Interviewer: How does an antibody grip a site that mixes a proline-rich loop, exposed hydrophobic side chains and scattered charges? The target is a nuclear transport factor 2 family protein from Streptomyces.

Target sequence: MSDAVLPDWFAHALEGFTAGDMERFVKIYHPDAVHEFPIGPAPAPERLEGREAIGEYLKSVPERGKFDAIDVLSVRDMGSNPQAEGELVIEAQGRGAFHDGTPFETRYVWFVKHQDRQVRNFREYVTLRLSELPD

Starting Fv: VH: QVQLVQSGSELKKPGASVRISCKASGYTDKFSVMNWVRQAPGQGLEWMGWIRIYDGKPTYAQAFTGRFVFSLDTSVNTAYLQINSLEAGDTAVYYCARDLNPWVLGLKYWGQGTLVTVSS VL: QSALTQPPSASGSPGQSVTISCTGTSSDVGFLLYISWYQQHPGSAPKLIIYEFKRRPSGVPDRFSGSKSGNTASLTVSGLQAEDEADYYCSSFGSDNTVVFGGGTKLTVL

Here is the predicted structure of the unmutated complex.
């Protein structure tokens, strides 16, 4: 409903993707955090439990290609529960290329549960589009 | 660059078992899969399934649920295909193959193939 | 089970163009976006020549091209050369998120 601002700790970590600094993104996860891919590419895991497993996955991303940009399109703040756990719904898009030069575009919807500036649950819906240029 | 080297050809009798190895070297992406593809003599390519390298979870094509078992030994970067209770119809070349990029379907890297011959 | 239908054979003379079709039973546009093509010479492992219906891996000559229309993908080999004589397979995801190969096309260079 209302326009929300992406928290500074999340925004700073997100910049790590285009900077190739995956450790910055990994560090915002709580040690017991969960990252989910309810609908993802066939080889990807459906669920990663714990920061260690999440970190192994995220550090593998630069091995495939490079993001040129990740743009946040909208942020929705869903408020806090009684345990002071907040939730954000974020729409984003990415652009980049695989290391063989093939361009890609991604679109995201992220459901991020957070507490104390750490991610507790990250649910990621992603689509990949491969750019097709007119001949 | 990924290289896939498979174990040598096998001659087996019906009812026996065989295990084919596929050792990966070079760059390896833990969050990809190892595919297995069968080609019977004079026939086309047949996808058997894959195994996820990061957790060892197999997915089998419907025709290959049962006697066919995929496994991994990550300590030596090796995937295995075991075929139990061999039948004459299992005579084929078996390939391991990896995708170009786990985000797209494209098997860039192939093993040299392992011929399994089942005869009485 | 999903199937990809290819003609069993194709032929052309050196320097000509030959097109091999790969027709799916699904109308899903995403299905056709994941089409890949493989070349296989006798006694050798398949070689990836096209992925994502039209893209070439590094080292594949630009005389190999791919396209799609409706539920049919096409591989075109232009400037046909003797070494292009091989079996050609298309591949994609089936409706159950598994991989499927076409039956193969034997290309003969006359």
């Amino acid at each position: 409903m209302s326009d929300a601002v992406l928290p500074d700790w999340f925004a700073h970590a997100l910049e790590g993707f285009t900077a190739g600094d995956m450790e910055r993104f990994v560090k915002i996860y709580h040690p017991d955090a969960v990252h989910e891919f309810p609908i993802g590419p066939a080889p990807a895991p459906e669920r990663l439990e714990g920061r260690e497993a999440i970190g192994e996955y995220l550090k593998s991303v630069p091995e495939r290609g490079k993001f040129d940009a990740i743009d946040v399109l909208s942020v929705r703040d869903m408020g806090s529960n009684p345990q002071a756990e907040g939730e954000l719904v974020i729409e984003a898009q990415g652009r980049g290329a695989f290391h063989d030069g093939t361009p890609f575009e991604t679109r995201y919807v992220w459901f991020v549960k957070h507490q104390d500036r750490q991610v507790r649950n990250f649910r990621e819906y992603v689509t990949l589009r491969l750019s097709e240029l007119p001949d | 660059q990924v290289q896939l080297v498979q174990s040598g050809s096998e001659l087996k009798k019906p009812g026996a078992s065989v295990r084919i190895s596929c050792k990966a070297s070079g760059y390896t992406d833990k969050f990809s899969v190892m595919n297995w593809v069968r080609q019977a003599p004079g026939q086309g390519l047949e996808w058997m399934g894959w195994i996820r390298i990061y957790d060892g979870k197999p997915t089998y094509a419907q025709a290959f649920t049962g006697r066919f078992v995929f496994s991994l030994d990550t300590s030596v970067n090796t995937a295995y295909l075991q075929i139990n209770s061999l039948e004459a119809g299992d005579t084929a070349v078996y390939y391991c193959a990896r995708d170009l990029n786990p985000w797209v379907l494209g098997l860039k890297y192939w093993g040299q193939g392992t011929l399994v011959t089942v005869s009485s | 089970q999903s199937a990809l239908t290819q003609p069993p054979s194709a032929s052309g003379s050196p320097g000509q163009s030959v097109t091999i079709s790969c027709t799916g039973t699904s109308s899903d546009v995403g299905f056709l976006l994941y089409i890949s093509w493989y070349q296989q010479h006798p006694g050798s492992a398949p070689k990836l020549i096209i992925y994502e219906f039209k893209r070439r891996p590094s080292g594949v000559p630009d005389r190999f091209s791919g396209s799609k229309s409706g539920n049919t993908a096409s591989l075109t080999v232009s400037g046909l050369q003797a070494e292009d004589e091989a079996d050609y397979y298309c591949s994609s995801f089936g409706s159950d998120n598994t991989v499927v190969f076409g039956g193969g096309t034997k290309l003969t260079v006359l």

Designer: It has to cover nonpolar surface while giving nearby charges suitable partners. All structures and binding effects here are computed, not measured. Numbering runs sequentially along each chain; antibody residues carry VH or VL, and unlabelled residues are the target's.

Interviewer: The first step is VH N101E/W103K. What do those positions touch?

Designer: VH Asn101 rests on Phe98, and VH Trp103 on Pro41, Arg64, Val126 and Leu128. The variant is predicted to bind more weakly and has no reliable pose. Two charges probably suit this largely nonpolar patch poorly, though their effects cannot be separated.

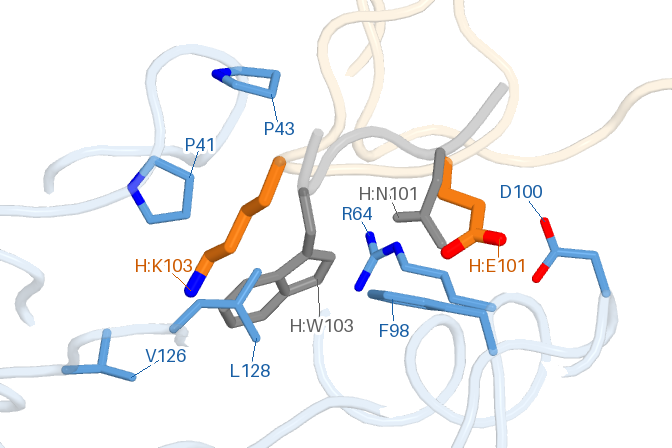
VH N101E/W103K laid onto the baseline pose near Pro41, Phe98 and Leu128, with old side chains gray, new ones orange and target residues blue. Throughout, dashed lines are the polar contacts of just the one model drawn; the description keeps to bonds found in a majority of the models.

Interviewer: What about VH Y27F?

Designer: VH Tyr27 lies against Glu63 and hydrogen-bonds to it. Predicted binding is about the same, so the baseline stays. VH Phe27 makes no lasting contact, suggesting that the hydrogen bond contributes little.

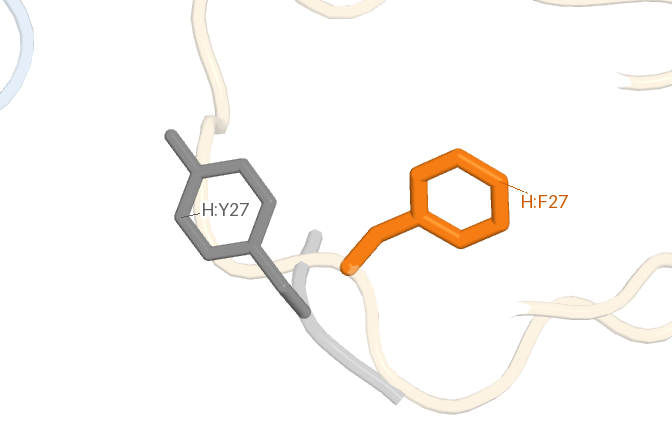
VH Y27F, with the old binder laid onto the new pose.

Interviewer: And VH W103F with VL R55F?

Designer: VH Trp103 covers the patch around Val126, while VL Arg55 touches Thr102 and hydrogen-bonds to the Ser131 backbone. The pair underperforms in silico. No dependable pose emerges; the smaller VH ring may cover too little, but neither change is isolated.

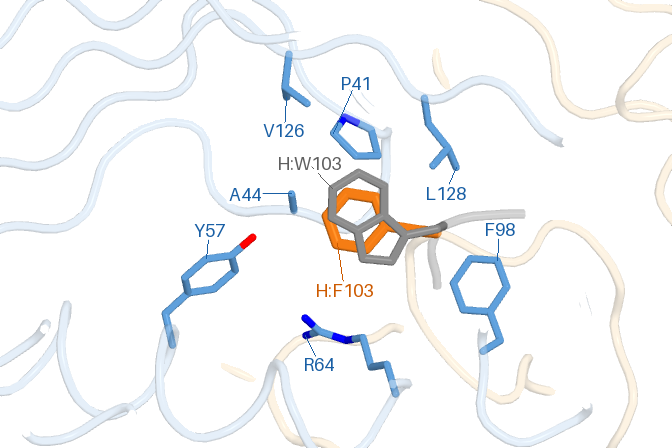
VH W103F laid onto the baseline pose, near Pro41, Phe98, Val126 and Leu128.

Interviewer: What does VH P102F do?

Designer: VH Pro102 sits against Pro43 and Arg64. This variant is predicted to bind more tightly and becomes the baseline. VH Phe102 keeps both neighbors and adds Pro41 and Ala44, plausibly because a broad aromatic face fits well against proline rings.

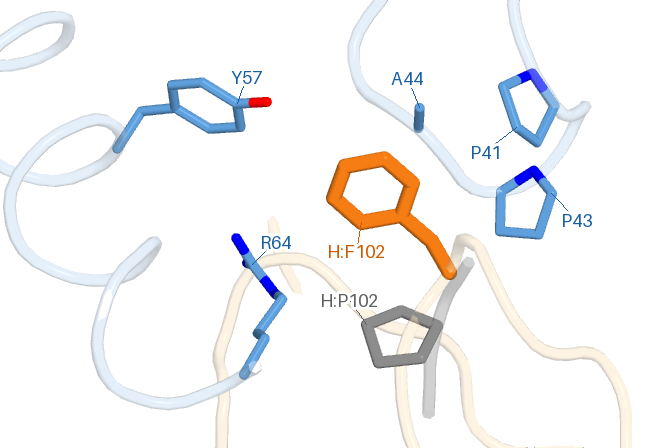
VH P102F beside Pro41, Pro43, Ala44 and Arg64.

Interviewer: How about VH V104L with VL R55F?

Designer: In this baseline, VH Val104 touches Phe98 and VL Arg55 touches Thr102. Together the changes outperform in silico, and both are carried forward. VH Leu104 meets Ala42 and Pro43, VH Leu105 now contacts Phe98, and VL Phe55 and VL Tyr51 reach Leu130. Wider hydrophobic coverage may explain the gain, but neither change can claim it alone.

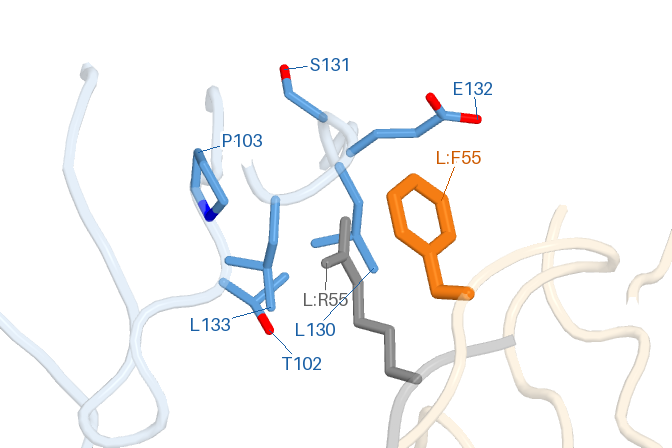
VL R55F near Thr102, Leu130 and Ser131.

Interviewer: What happens with VH F31E?

Designer: VH Phe31 nestles among Pro45, Tyr57 and Ser60. Binding is predicted to be far weaker, with no trustworthy pose. A carboxylate likely makes a poor substitute for the ring, especially near acidic Glu56.

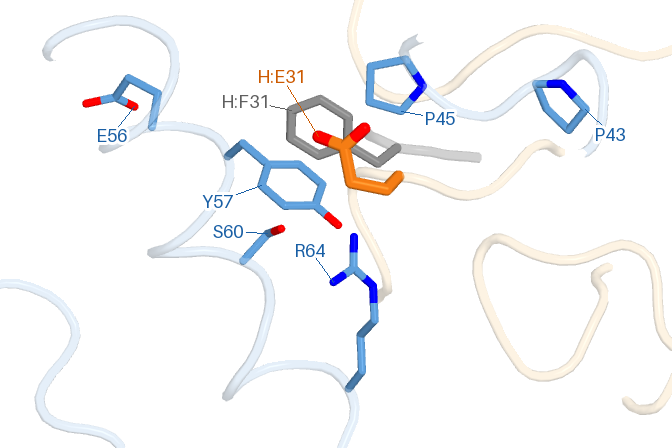
VH F31E near Pro45, Glu56, Tyr57 and Ser60.

Interviewer: And VH W103G with VL F31L?

Designer: VH Trp103 now spans Pro41, Phe98, Thr106, Val126 and Leu128, whereas VL Phe31 has no stable partner. The combination underperforms badly in silico. The pose shifts, and neither new residue holds on to the target. Losing the large indole is the likelier cause, although the VL change could contribute.

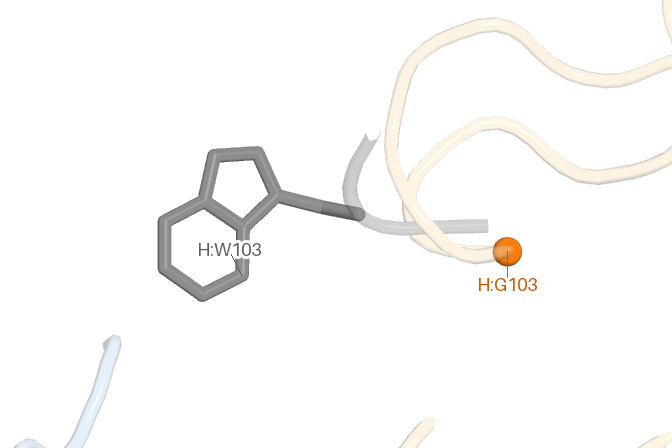
VH W103G, with the old binder laid onto the new pose.

Interviewer: What about VH F102Q?

Designer: VH Phe102 contacts Pro41, Pro43, Ala44, Tyr57 and Arg64. With glutamine, the antibody is predicted to bind worse. VH Gln102 hydrogen-bonds to Tyr57 but gives up the ring's packing, and that bond apparently cannot repay the loss.

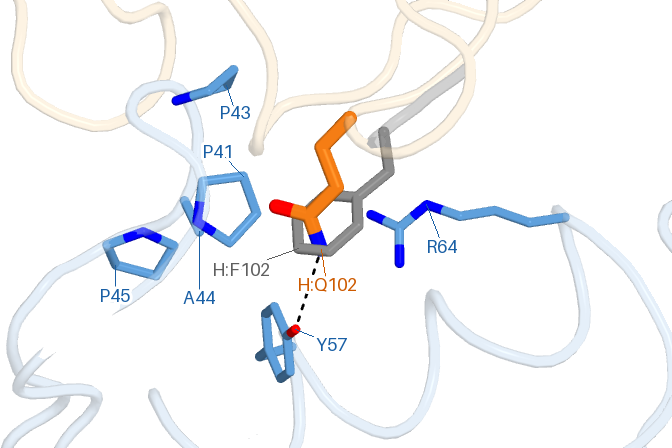
VH F102Q among Pro41, Pro43, Tyr57 and Arg64.

Interviewer: How does VH K30T/F102L fare?

Designer: VH Lys30 leans on Glu56 and forms a salt bridge with it; VH Phe102 lies along the proline loop. This pair is predicted to bind much more weakly. VH Thr30 loses Glu56, and VH Leu102 retains only Pro41 and Arg64. The missing charge, the reduced packing or both could be responsible.

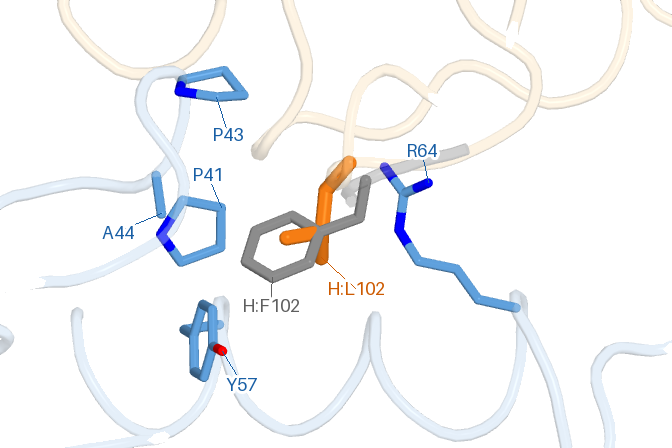
VH F102L near Pro41, Pro43, Ala44 and Arg64.

Interviewer: And VL L33F?

Designer: VL Leu33 has no persistent target contact. The change leaves predicted binding essentially level and is not kept. VL Phe33 finds no partner either, so the added ring seems to bury nothing useful.

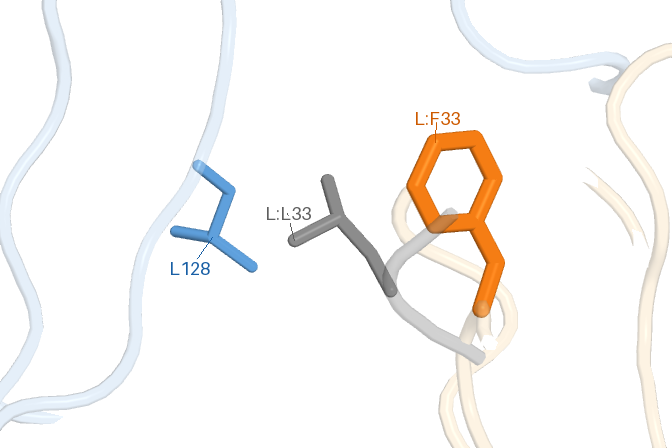
VL L33F with Leu128 nearby.

Interviewer: What does VH Y54I do?

Designer: VH Tyr54 rests on Pro45. In silico, the variant underperforms by a wide margin. VH Ile54 makes no sustained contact, the pose moves, and VH Trp50 loses Ala42. Hydrophobicity alone seems insufficient: a branched side chain probably cannot match the flat ring's fit against proline.

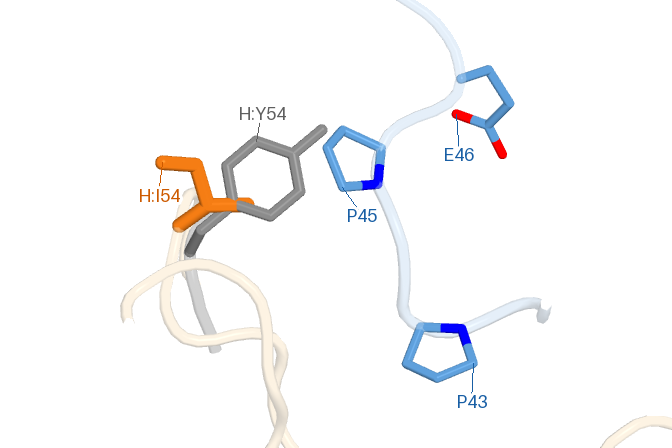
VH Y54I near Pro43, Pro45 and Glu46.

Interviewer: What about VH F31N?

Designer: This again replaces the ring touching Pro45, Tyr57 and Ser60. It is predicted to bind far worse, and its placement is uncertain. Because neutral asparagine fares poorly just as glutamate does, lost nonpolar packing is a better shared explanation than charge repulsion.

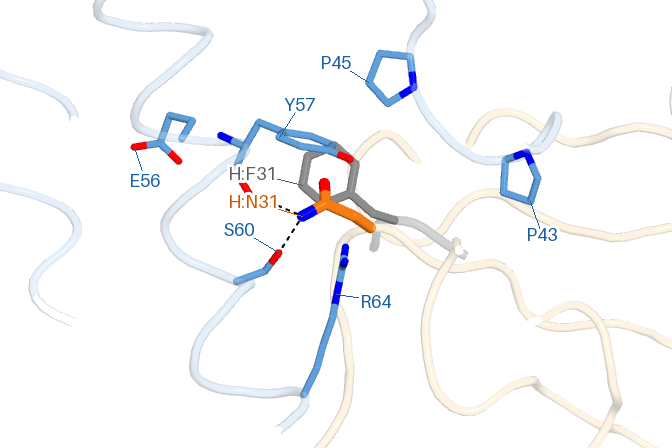
VH F31N near Pro45, Tyr57 and Ser60.

Interviewer: And VH R52Y/F102S?

Designer: VH Arg52 lies on Pro43, hydrogen-bonds to the Ala44 backbone and forms a salt bridge with Glu46. VH Phe102 contacts the same loop. Much weaker binding is predicted for the pair, which settles into no convincing pose. Each change probably loosens the hold on this loop, in unknown proportions.

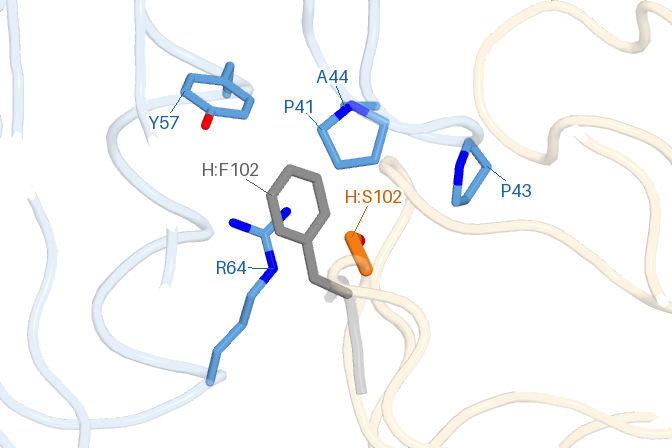
VH F102S near Pro41, Pro43, Ala44 and Tyr57.

Interviewer: What happens with VH R52T by itself?

Designer: It replaces that same arginine engaging Pro43, Ala44 and Glu46. Alone, it is predicted to bind far more weakly, again without a reliable pose. Threonine is short and neutral, so it presumably cannot supply arginine's combination of reach, hydrogen bonding and charge.

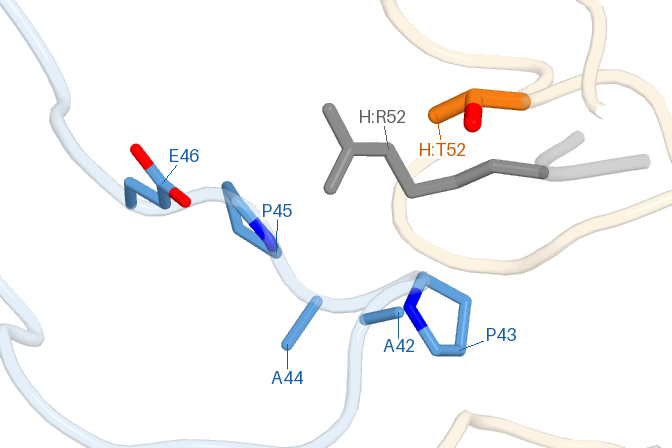
VH R52T near Pro43, Ala44 and Glu46.

Interviewer: How about VL F55I?

Designer: VL Phe55 sits against Leu130. The variant performs comparably in silico, and the baseline keeps phenylalanine. VL Ile55 preserves the contact, suggesting that this spot accepts either an aromatic or an aliphatic group.

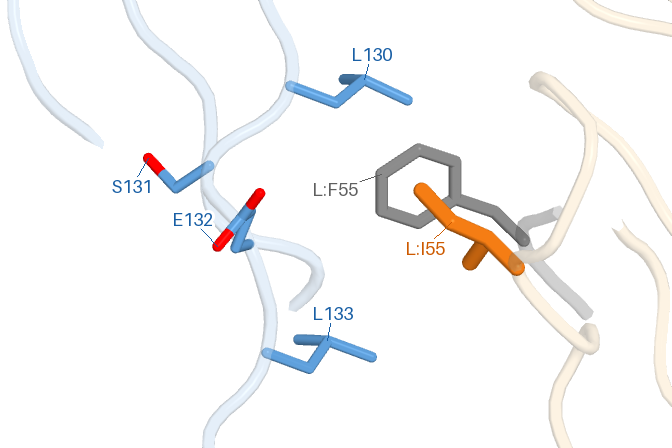
VL F55I near Leu130, Ser131 and Leu133.

Interviewer: And VL Y34S?

Designer: VL Tyr34 makes no consistent contact with the target. The variant is predicted to bind better and becomes the baseline. VL Ser34 has no partner either, and a salt bridge from VH Lys57 to Glu46 disappears, so the contacts do not explain the gain.

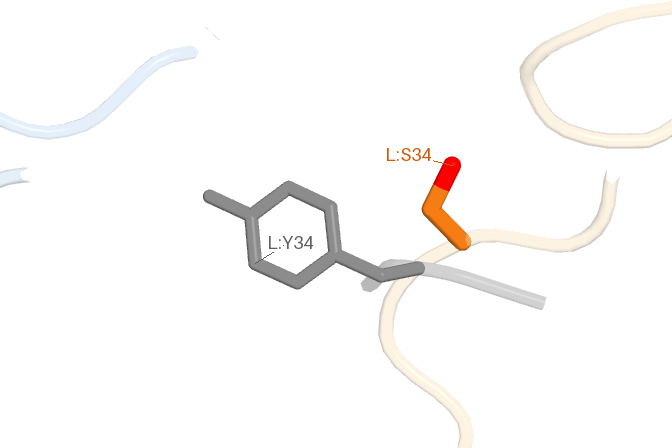
Close-up of VL Y34S.

Interviewer: Which design comes out best overall?

Designer: The one carrying VH P102F/V104L and VL Y34S/R55F. It is predicted to bind far more tightly than the starting Fv, with moderate confidence in the modelled interface.

Final Fv: VH: QVQLVQSGSELKKPGASVRISCKASGYTDKFSVMNWVRQAPGQGLEWMGWIRIYDGKPTYAQAFTGRFVFSLDTSVNTAYLQINSLEAGDTAVYYCARDLNFWLLGLKYWGQGTLVTVSS VL: QSALTQPPSASGSPGQSVTISCTGTSSDVGFLLSISWYQQHPGSAPKLIIYEFKFRPSGVPDRFSGSKSGNTASLTVSGLQAEDEADYYCSSFGSDNTVVFGGGTKLTVL

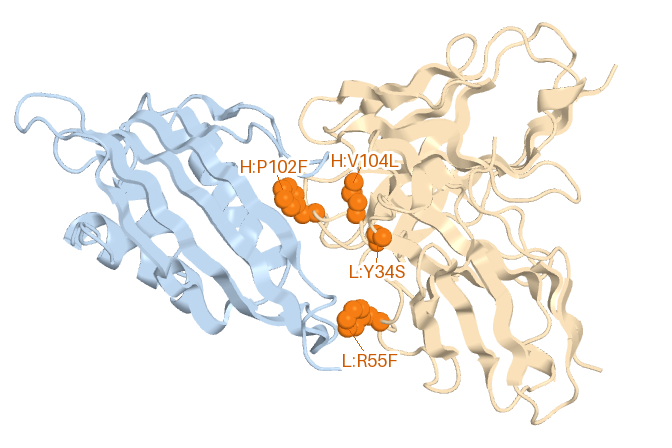
The final complex, with the target pale blue, the binder pale orange and side chains that differ from the start as orange spheres.

Interviewer: So what does this target want from a binder?

Designer: The predictions favor aromatic rings around the loop from Pro41 to Pro45, supplied by VH Phe31, VH Tyr54 and VH Phe102, with VH Arg52 engaging the Ala44 backbone and Glu46. They also appear to favor VH Trp103 over the strand surface around Phe98, Val126 and Leu128, and VH Lys30 opposite Glu56, though both are changed only alongside other residues.

Leucine at VH 104 and phenylalanine at VL 55 are favored as a pair, with isoleucine serving about as well against Leu130. Serine is preferred to tyrosine at VL 34 for unclear reasons, while VH 27 and VL 33 tolerate phenylalanine. The predictions argue against shortening VH Arg52, putting polar side chains at VH 31 or VH 102, or trading the ring at VH 54 for a branched chain.